# Mutations in a minibinder against the NTF2 fold immunity protein

The target was the NTF2 fold immunity protein from Mucilaginibacter.

Target sequence (possibly one domain of the protein): MKYLTFAFLILLPLFGHSQKRTLLGPKVAMDELKEALTNKKDKQVNVDKVISDKQTAIAVAEAILFKIYGKEQIINERPYEVYFVNDYWILNGTLPEKMLGGCFLIVLSAKDGKVVRLTHYK

Starting binder sequence: SEVKVTVWFDDDEETFTPEELKEVLEELEKEIKSGGGFASRRLRLRYRRLKSILDMLQEEEREEEEQ

Predicted complex (target, then binder):
């Protein structure tokens, strides 16, 4: 079936429609921050680790590293070495043997996702 | 509970006990020495990281034995 230009105009209102969302607002956000900083266990999900596997560790690491060091830089340091020991994730980039330069290092707590160390060697 | 480290690279996965890690470090040290002054900086960095991990694992074993 062929569509005319007028048929396209009929569809425009549906394309631009967005549903309303309930927004809690900045006052609620500040109250939640205060509560989180003063009452660490209340309203906390009951899991052993928030970063429980290699794929999650890589995803968290890349989200941080791409913004700080640049996406192309970090992707060029693939494949990464990934270590898991004593509830810590340790990730570093790699380079071909003959290439000069250094790579990133990031250490994440598996339990709560804290960035324990973040650097890029030269 | 047994103290271990798991390492992933590309599609490979390996898990080491402290004793197995000692063996890896010995082989890496030989590779570094055989390269003389031209051993790659990356090999030396890898050695230092694995050595730091081993030292941490051995310290935890010592602390557990003193309980």
């Amino acid at each position: 079936m062929k569509y005319l230009t007028f048929a396209f105009l009929i569809l425009l209102p549906l394309f631009g429609h967005s549903q309303k969302r309930t927004l809690l607002g900045p006052k609620v956000a500040m109250d939640e921050l205060k509560e989180a900083l003063t009452n660490k266990k209340d309203k906390q999900v009951n899991v052993d680790k928030v970063i429980s596997d290699k794929q999650t560790a890589i995803a968290v690491a890349e989200a941080i590293l791409f913004k700080i060091y640049g996406k192309e830089q970090i992707i060029n340091e693939r494949p990464y070495e990934v270590y898991f020991v004593n509830d810590y994730w340790i990730l570093n980039g790699t380079l071909p043997e003959k290439m000069l330069g250094g790579c990133f290092l990031i250490v994440l707590s598996a339990k709560d996702g804290k960035v324990v160390r973040l650097t890029h060697y030269k | 509970s047994e103290v271990k480290v798991t390492v992933w690279f590309d599609d490979d996965e390996e898990t080491f006990t402290p004793e197995e890690l000692k063996e890896v470090l010995e082989e890496l040290e030989k590779e570094i020495k055989s390269g003389g002054g031209f051993a790659s900086r990356r090999l030396r960095l890898r050695y230092r990281r694995l050595k730091s991990i081993l030292d941490m694992l051995q310290e935890e074993e010592r602390e557990e034995e003193e309980q």

All structures and binding effects described here were computed rather than measured.

## Round 1: R49K and E60Q

With R49K and E60Q in place, the binder was predicted to engage the target worse than the starting design, which remained the lead. On binder helix 2, R49 had rested against target Y83 and N92 and hydrogen-bonded to N92, while E60 had grazed target N86. The variant could not be placed confidently. Lysine may have lacked arginine's reach, but neither mutation was tested alone.

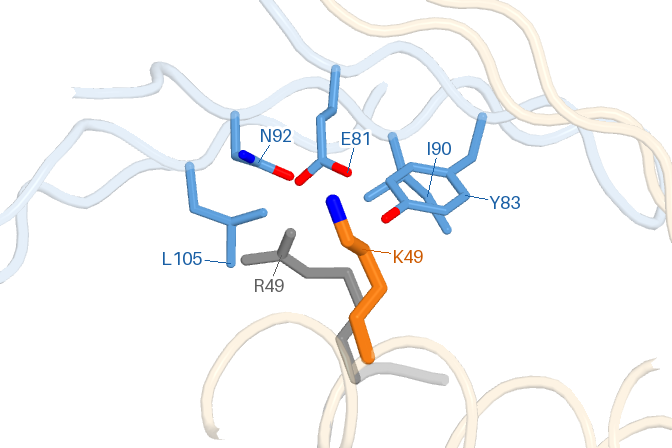
R49K laid onto the earlier pose, with the old side chain in gray, the new one in orange and target residues, including Y83 and N92, in blue. These views use one predicted model apiece and draw its polar contacts as dashes; a bond that most other predictions lack is treated as absent in the text.

## Round 2: V3L

The binder was modified by V3L, and its predicted affinity rose, making this the current lead. V3, in a loop, had lightly brushed target N86, whereas leucine made no lasting target contact. Binder M56 gained packing against N86, so the benefit may have been indirect.

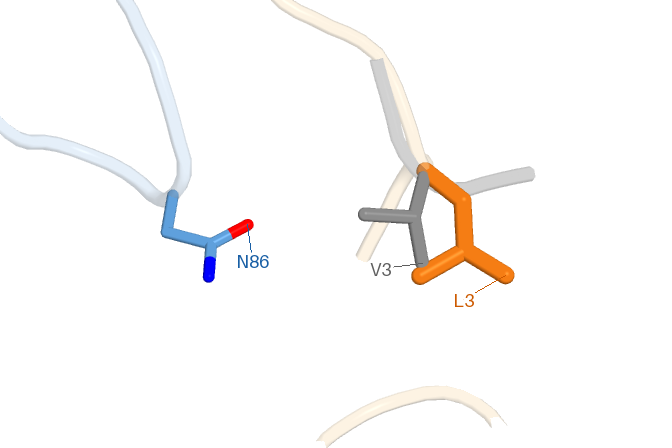
Binder mutation V3L beside target N86.

## Round 3: R41K

In terms of predicted binding, R41K was neither a gain nor a loss relative to the current lead, and it was not kept. On binder helix 2, arginine had hydrogen-bonded to the backbone of target G101, and lysine bonded to the backbone of target K122 instead. One backbone partner apparently served about as well as the other.

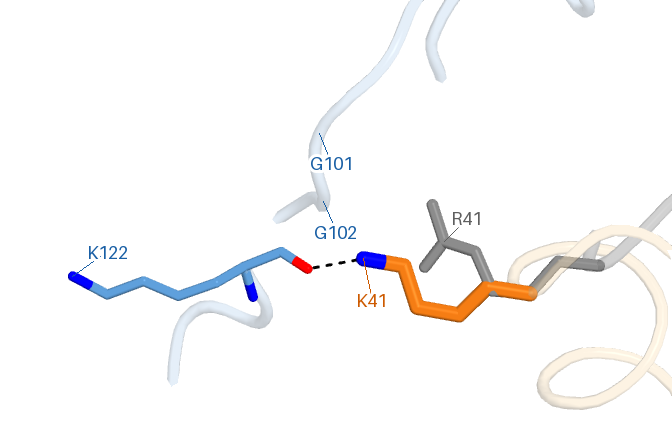
Binder mutation R41K with target G101, G102 and K122.

## Round 4: F9H and R41K

With F9H and R41K in place, modelled binding was far worse than for the current lead, and the pair was dropped. F9, on binder strand 1, had lain against target P79, Y80, E81 and T94, and R41 had bonded to the target's G101 backbone. No reliable pose emerged. Since R41K alone had been neutral, F9H was the likelier cause, perhaps because the smaller, more polar ring filled this site poorly.

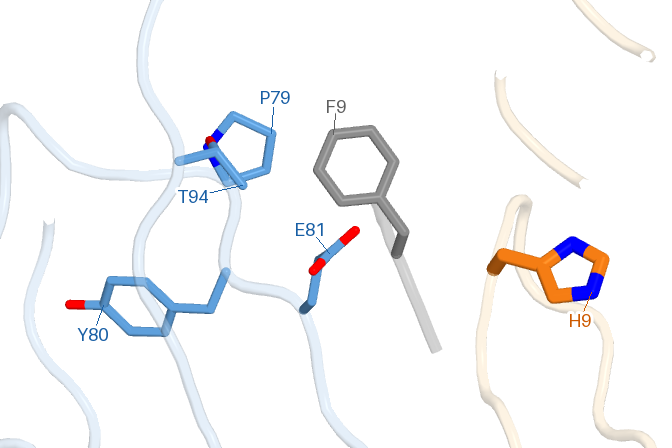
Binder mutation F9H with target P79, Y80, E81 and T94.

## Round 5: D10F and E60H

D10F and E60H were introduced together, and predicted affinity fell sharply, leaving the current lead unchanged. Binder loop residue D10 had touched target P79, and in the lead E60 had hydrogen-bonded to target N86. Both mutations replaced an acid with a ring, but without a trustworthy model of the complex, the loss could not be assigned to either.

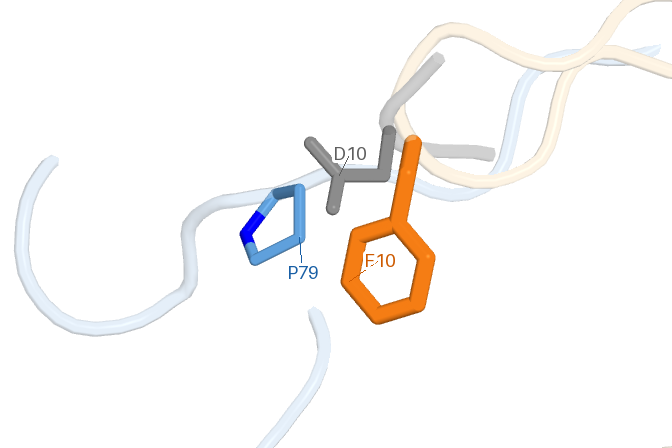
Binder mutation D10F beside target P79.

## Round 6: R46S and R49H

For computed binding, R46S with R49H was a large step backward from the current lead and was discarded. Binder R46 had formed a salt bridge with target E81, and R49 had contacted target Y83 and N92. How the variant would sit was uncertain. Serine could not replace the charge pairing with E81, a plausible cost, although the histidine may also have contributed.

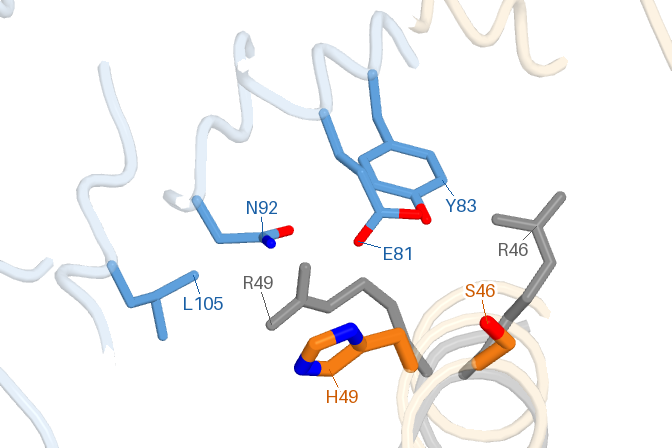
Binder mutations R46S and R49H with target E81, Y83, N92 and L105.

## Round 7: F9L and L57F

Carrying F9L and L57F, the binder was predicted to engage the target far less well than the current lead, which stayed. F9 had occupied the patch formed by target P79, Y80, E81 and T94, and binder L57 had leaned on target V85. No convincing bound arrangement was found. As in round 4, losing the phenyl ring at position 9 may have mattered, but so may crowding by the larger residue at 57.

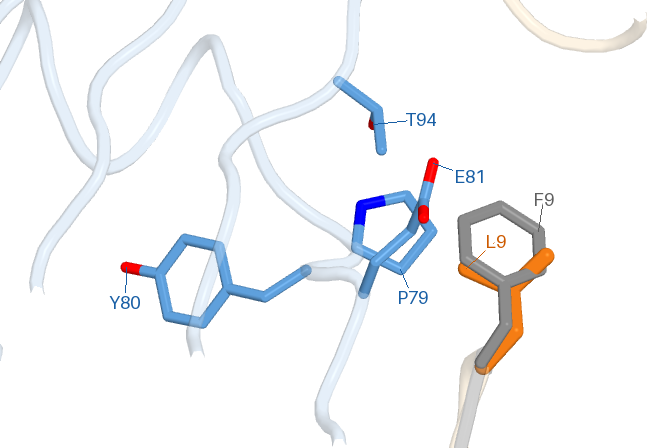
Binder mutation F9L with target P79, Y80, E81 and T94.

## Round 8: L45M

The binder was altered by L45M, and its computed affinity rose, so the variant became the current lead. Neither leucine nor methionine held a steady contact with the target from this helix 2 position. The contacts did not explain the gain.

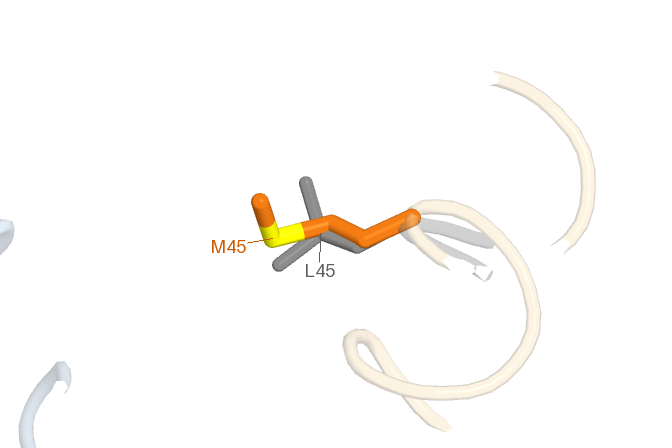
Binder mutation L45M, with no target residue near enough to be drawn.

## Round 9: A39G and R49I

In predicted binding, A39G with R49I was an improvement over the current lead, and both were carried forward. A39, on binder helix 2, had made no persistent contact, and glycine only skimmed target E97. Isoleucine at 49 gave up arginine's hydrogen bond to target N92 but nestled against target Y83, I90 and N92.

Binder M45, L50 and I53 gained packing against target Y121, Y83 and I90, respectively, while binder D10 lost touch with target P79. A compact hydrophobic side chain may have let the helix settle more closely onto this largely nonpolar surface, although neither mutation was isolated.

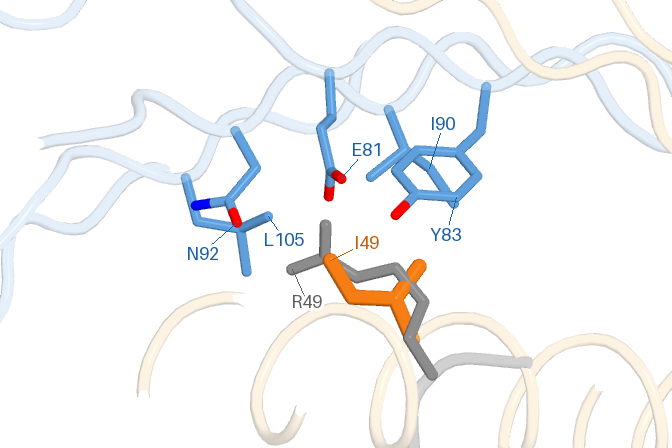
Binder mutation R49I among target residues including Y83, I90 and N92.

## Round 10: R42Y

With R42Y in place, the target was engaged far worse in the prediction than by the current lead, and the mutation was rejected. On binder helix 2, arginine had lain against target T94, whereas tyrosine contacted and hydrogen-bonded to target E81. Binder D10 regained target P79, but R41 lost its bond to the target's G101 backbone and I49 lost contact with target N92. The rigid ring may have gained its hydrogen bond at the price of displacing its neighbors.

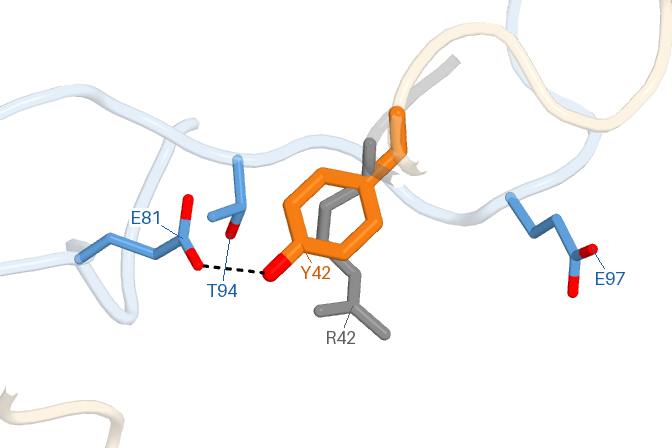
Binder mutation R42Y with target E81, T94 and E97.

## Round 11: V7N

The binder received V7N, and its predicted affinity dropped steeply, so valine stayed. V7, on binder strand 1, had pressed against target Y83, and the variant had no dependable pose. Asparagine probably suited the aromatic surface poorly, and it also generally favors a strand less than valine does.

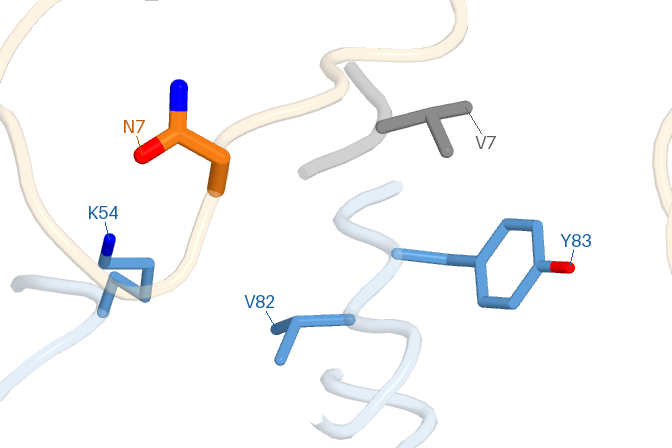
Binder mutation V7N laid onto the earlier pose, with target K54, V82 and Y83.

## Round 12: T6E

In terms of modelled binding, T6E was a step backward from the current lead and was not adopted. The backbone hydrogen bond between this strand 1 position and target F84 survived. Glutamate added packing against F84, and binder D10 touched target P79 again. These contacts did not account for the loss, though threonine's branched side chain may have held the strand in shape better.

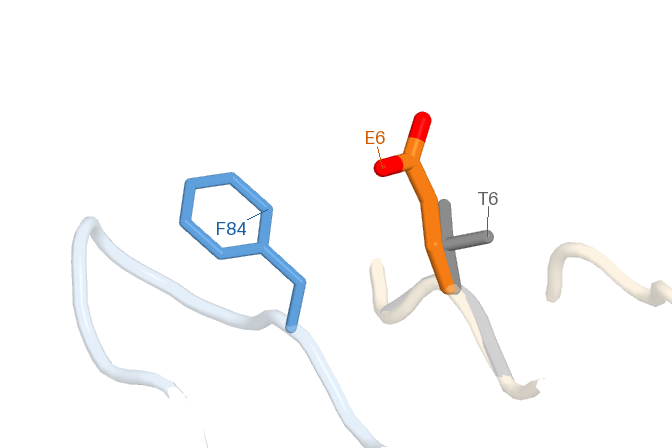
Binder mutation T6E beside target F84.

## Round 13: S1A and E2R

With S1A and E2R, the binder was expected to hold the target far more weakly than the current lead, and neither was kept. The original residues, in the binder's N-terminal loop, had only grazed target N86, and their replacements made no stable target contact. So small a change in contacts left the size of the drop unexplained.

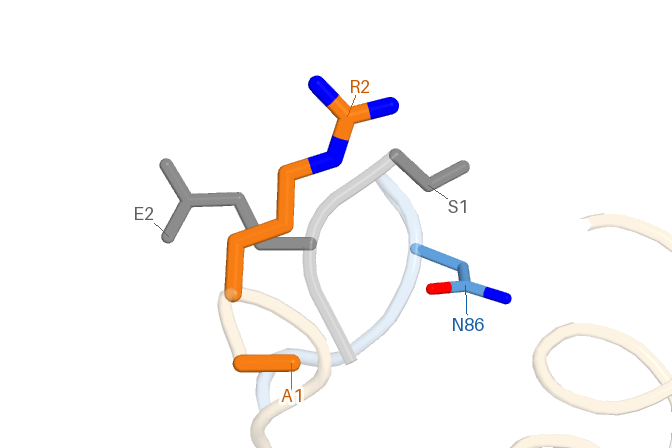
Binder mutations S1A and E2R with target N86.

## Round 14: T6Q

T6Q was introduced, and computed affinity fell far below that of the current lead, so threonine was retained. Glutamine preserved the backbone hydrogen bond to target F84, and binder D10 regained target P79. Because neutral glutamine also lost ground, charge alone was unlikely to explain round 12. Both results fitted a preference for a strand-favoring residue, though it was unclear why glutamine cost more.

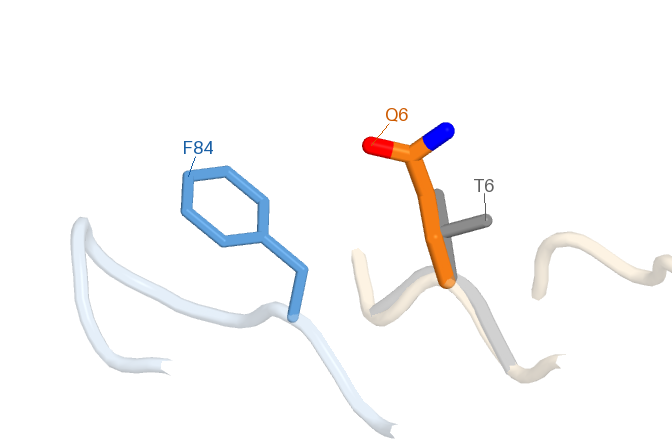
Binder mutation T6Q beside target F84.

## Round 15: R42Y and M45V

For predicted binding, R42Y with M45V was a major setback relative to the current lead and was set aside. Binder R42 had contacted target T94, M45 had rested on target Y121, and the variant could not be positioned with confidence. R42Y alone had already caused a large loss, so little could be concluded about valine except that it offered no rescue.

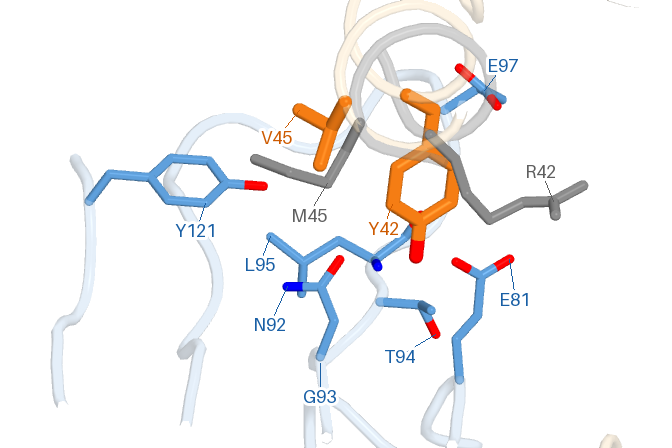
Binder mutations R42Y and M45V laid onto the earlier pose, with target residues including E81, T94 and Y121.

## Round 16: I53T

With I53T in place, predicted engagement was far poorer than for the current lead, which was retained. I53, on binder helix 2, had covered target Y83, V85 and I90, and the threonine variant gave no credible pose. Burying a hydroxyl group against this hydrophobic patch was probably unfavorable.

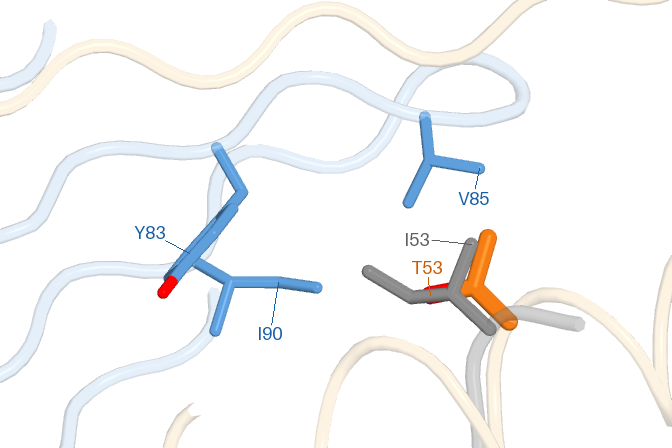
Binder mutation I53T with target Y83, V85 and I90.

## Round 17: I53A

The binder was modified by I53A, and its predicted affinity held about steady, so the current lead kept isoleucine. Alanine still touched target V85 but no longer reached Y83 or I90. Binder S1 gained a hydrogen bond to target N86 as binder E60 lost its own. Binder M56 picked up target Y88, and binder R48 came near the like-charged target R117.

Since a smaller nonpolar residue was tolerated, the loss with threonine more likely reflected polarity than reduced size.

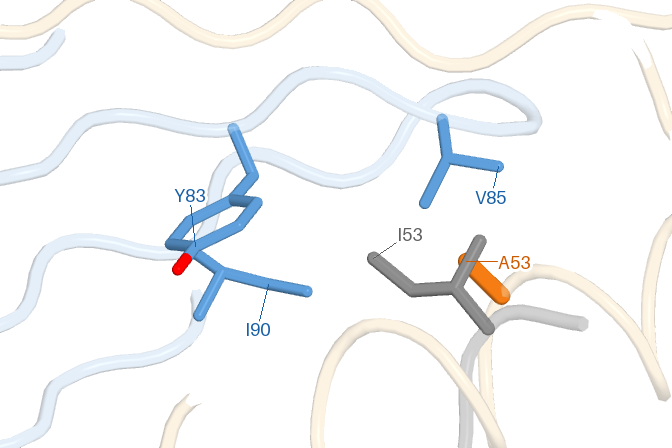
Binder mutation I53A with target Y83, V85 and I90.

## Round 18: G35K and R42Q

In terms of computed binding, G35K with R42Q improved on the current lead, and both were kept. G35, on binder helix 1, had made no steady target contact, whereas lysine formed a salt bridge with target E97. Glutamine at 42 maintained the packing against target T94 and added a hydrogen bond to target N92. Binder F38 gained contact with target L100, while binder F9 lost target Y80.

The new charge pair could have helped, as could a flexible amide that fitted where tyrosine apparently had not. Their contributions were not separated.

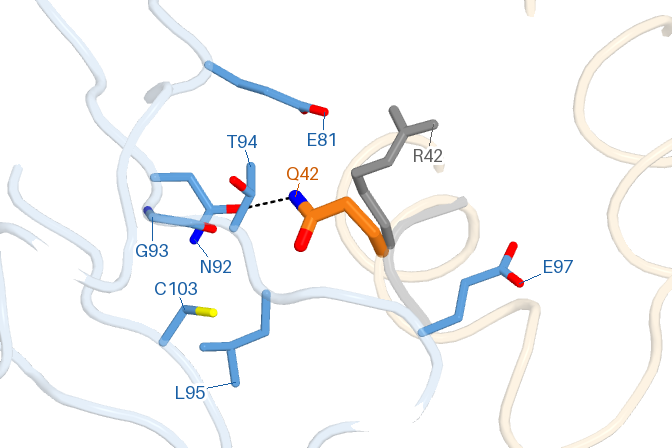
Binder mutation R42Q among target residues including N92, T94 and E97.

## Final design: V3L, G35K, A39G, R42Q, L45M and R49I

The round 18 design was the best overall. It was predicted to bind far better than the starting design, and its interface was modelled with confidence.

Final binder sequence: SELKVTVWFDDDEETFTPEELKEVLEELEKEIKSKGGFGSRQLRMRYRILKSILDMLQEEEREEEEQ

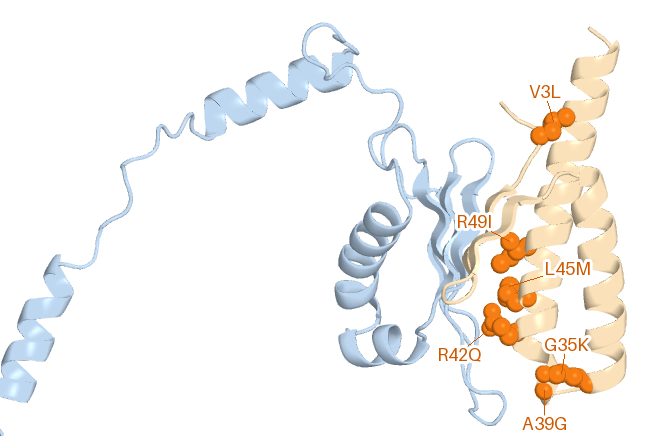
The final complex, with the target in pale blue, the binder in pale orange and the side chains that differ from the start as orange spheres.

## What the target wanted from a binder

The predictions favored a binder strand paired with the target backbone, through T6 to target F84 and W8 to target V82. Its hydrophobic side chains supplied packing: V5 on target V85, V7 on target Y83, W8 on target K54, V82, F84 and W89, and F9 on target E81. Threonine was preferred at 6, valine at 7 and probably phenylalanine at 9. V5 and W8 were never varied.

They also favored a nonpolar face on binder helix 2. I49, L50, I53, M56 and L57 covered the target patch around Y83, V85 and I90, and M45 reached target Y121. Position 53 accepted either isoleucine or alanine.

Around this core, the best-predicted design had salt bridges from binder R46 to target E81 and from K35 to target E97. Hydrogen bonds ran from binder Q42 to target N92, from E60 to target N86 and from R41 to the backbone of target M99 and G101, a loop that binder F38 also lay against. Lysine was tolerated at 41.

The predictions disfavored the polar residues tried at binder positions 7 and 53, glutamate or glutamine at 6, and tyrosine at 42. Paired mutations that removed F9, R46 or E60, or changed the first two residues, also lowered predicted binding, although individual blame was less certain. An added contact did not guarantee a predicted gain, as T6E and R42Y showed.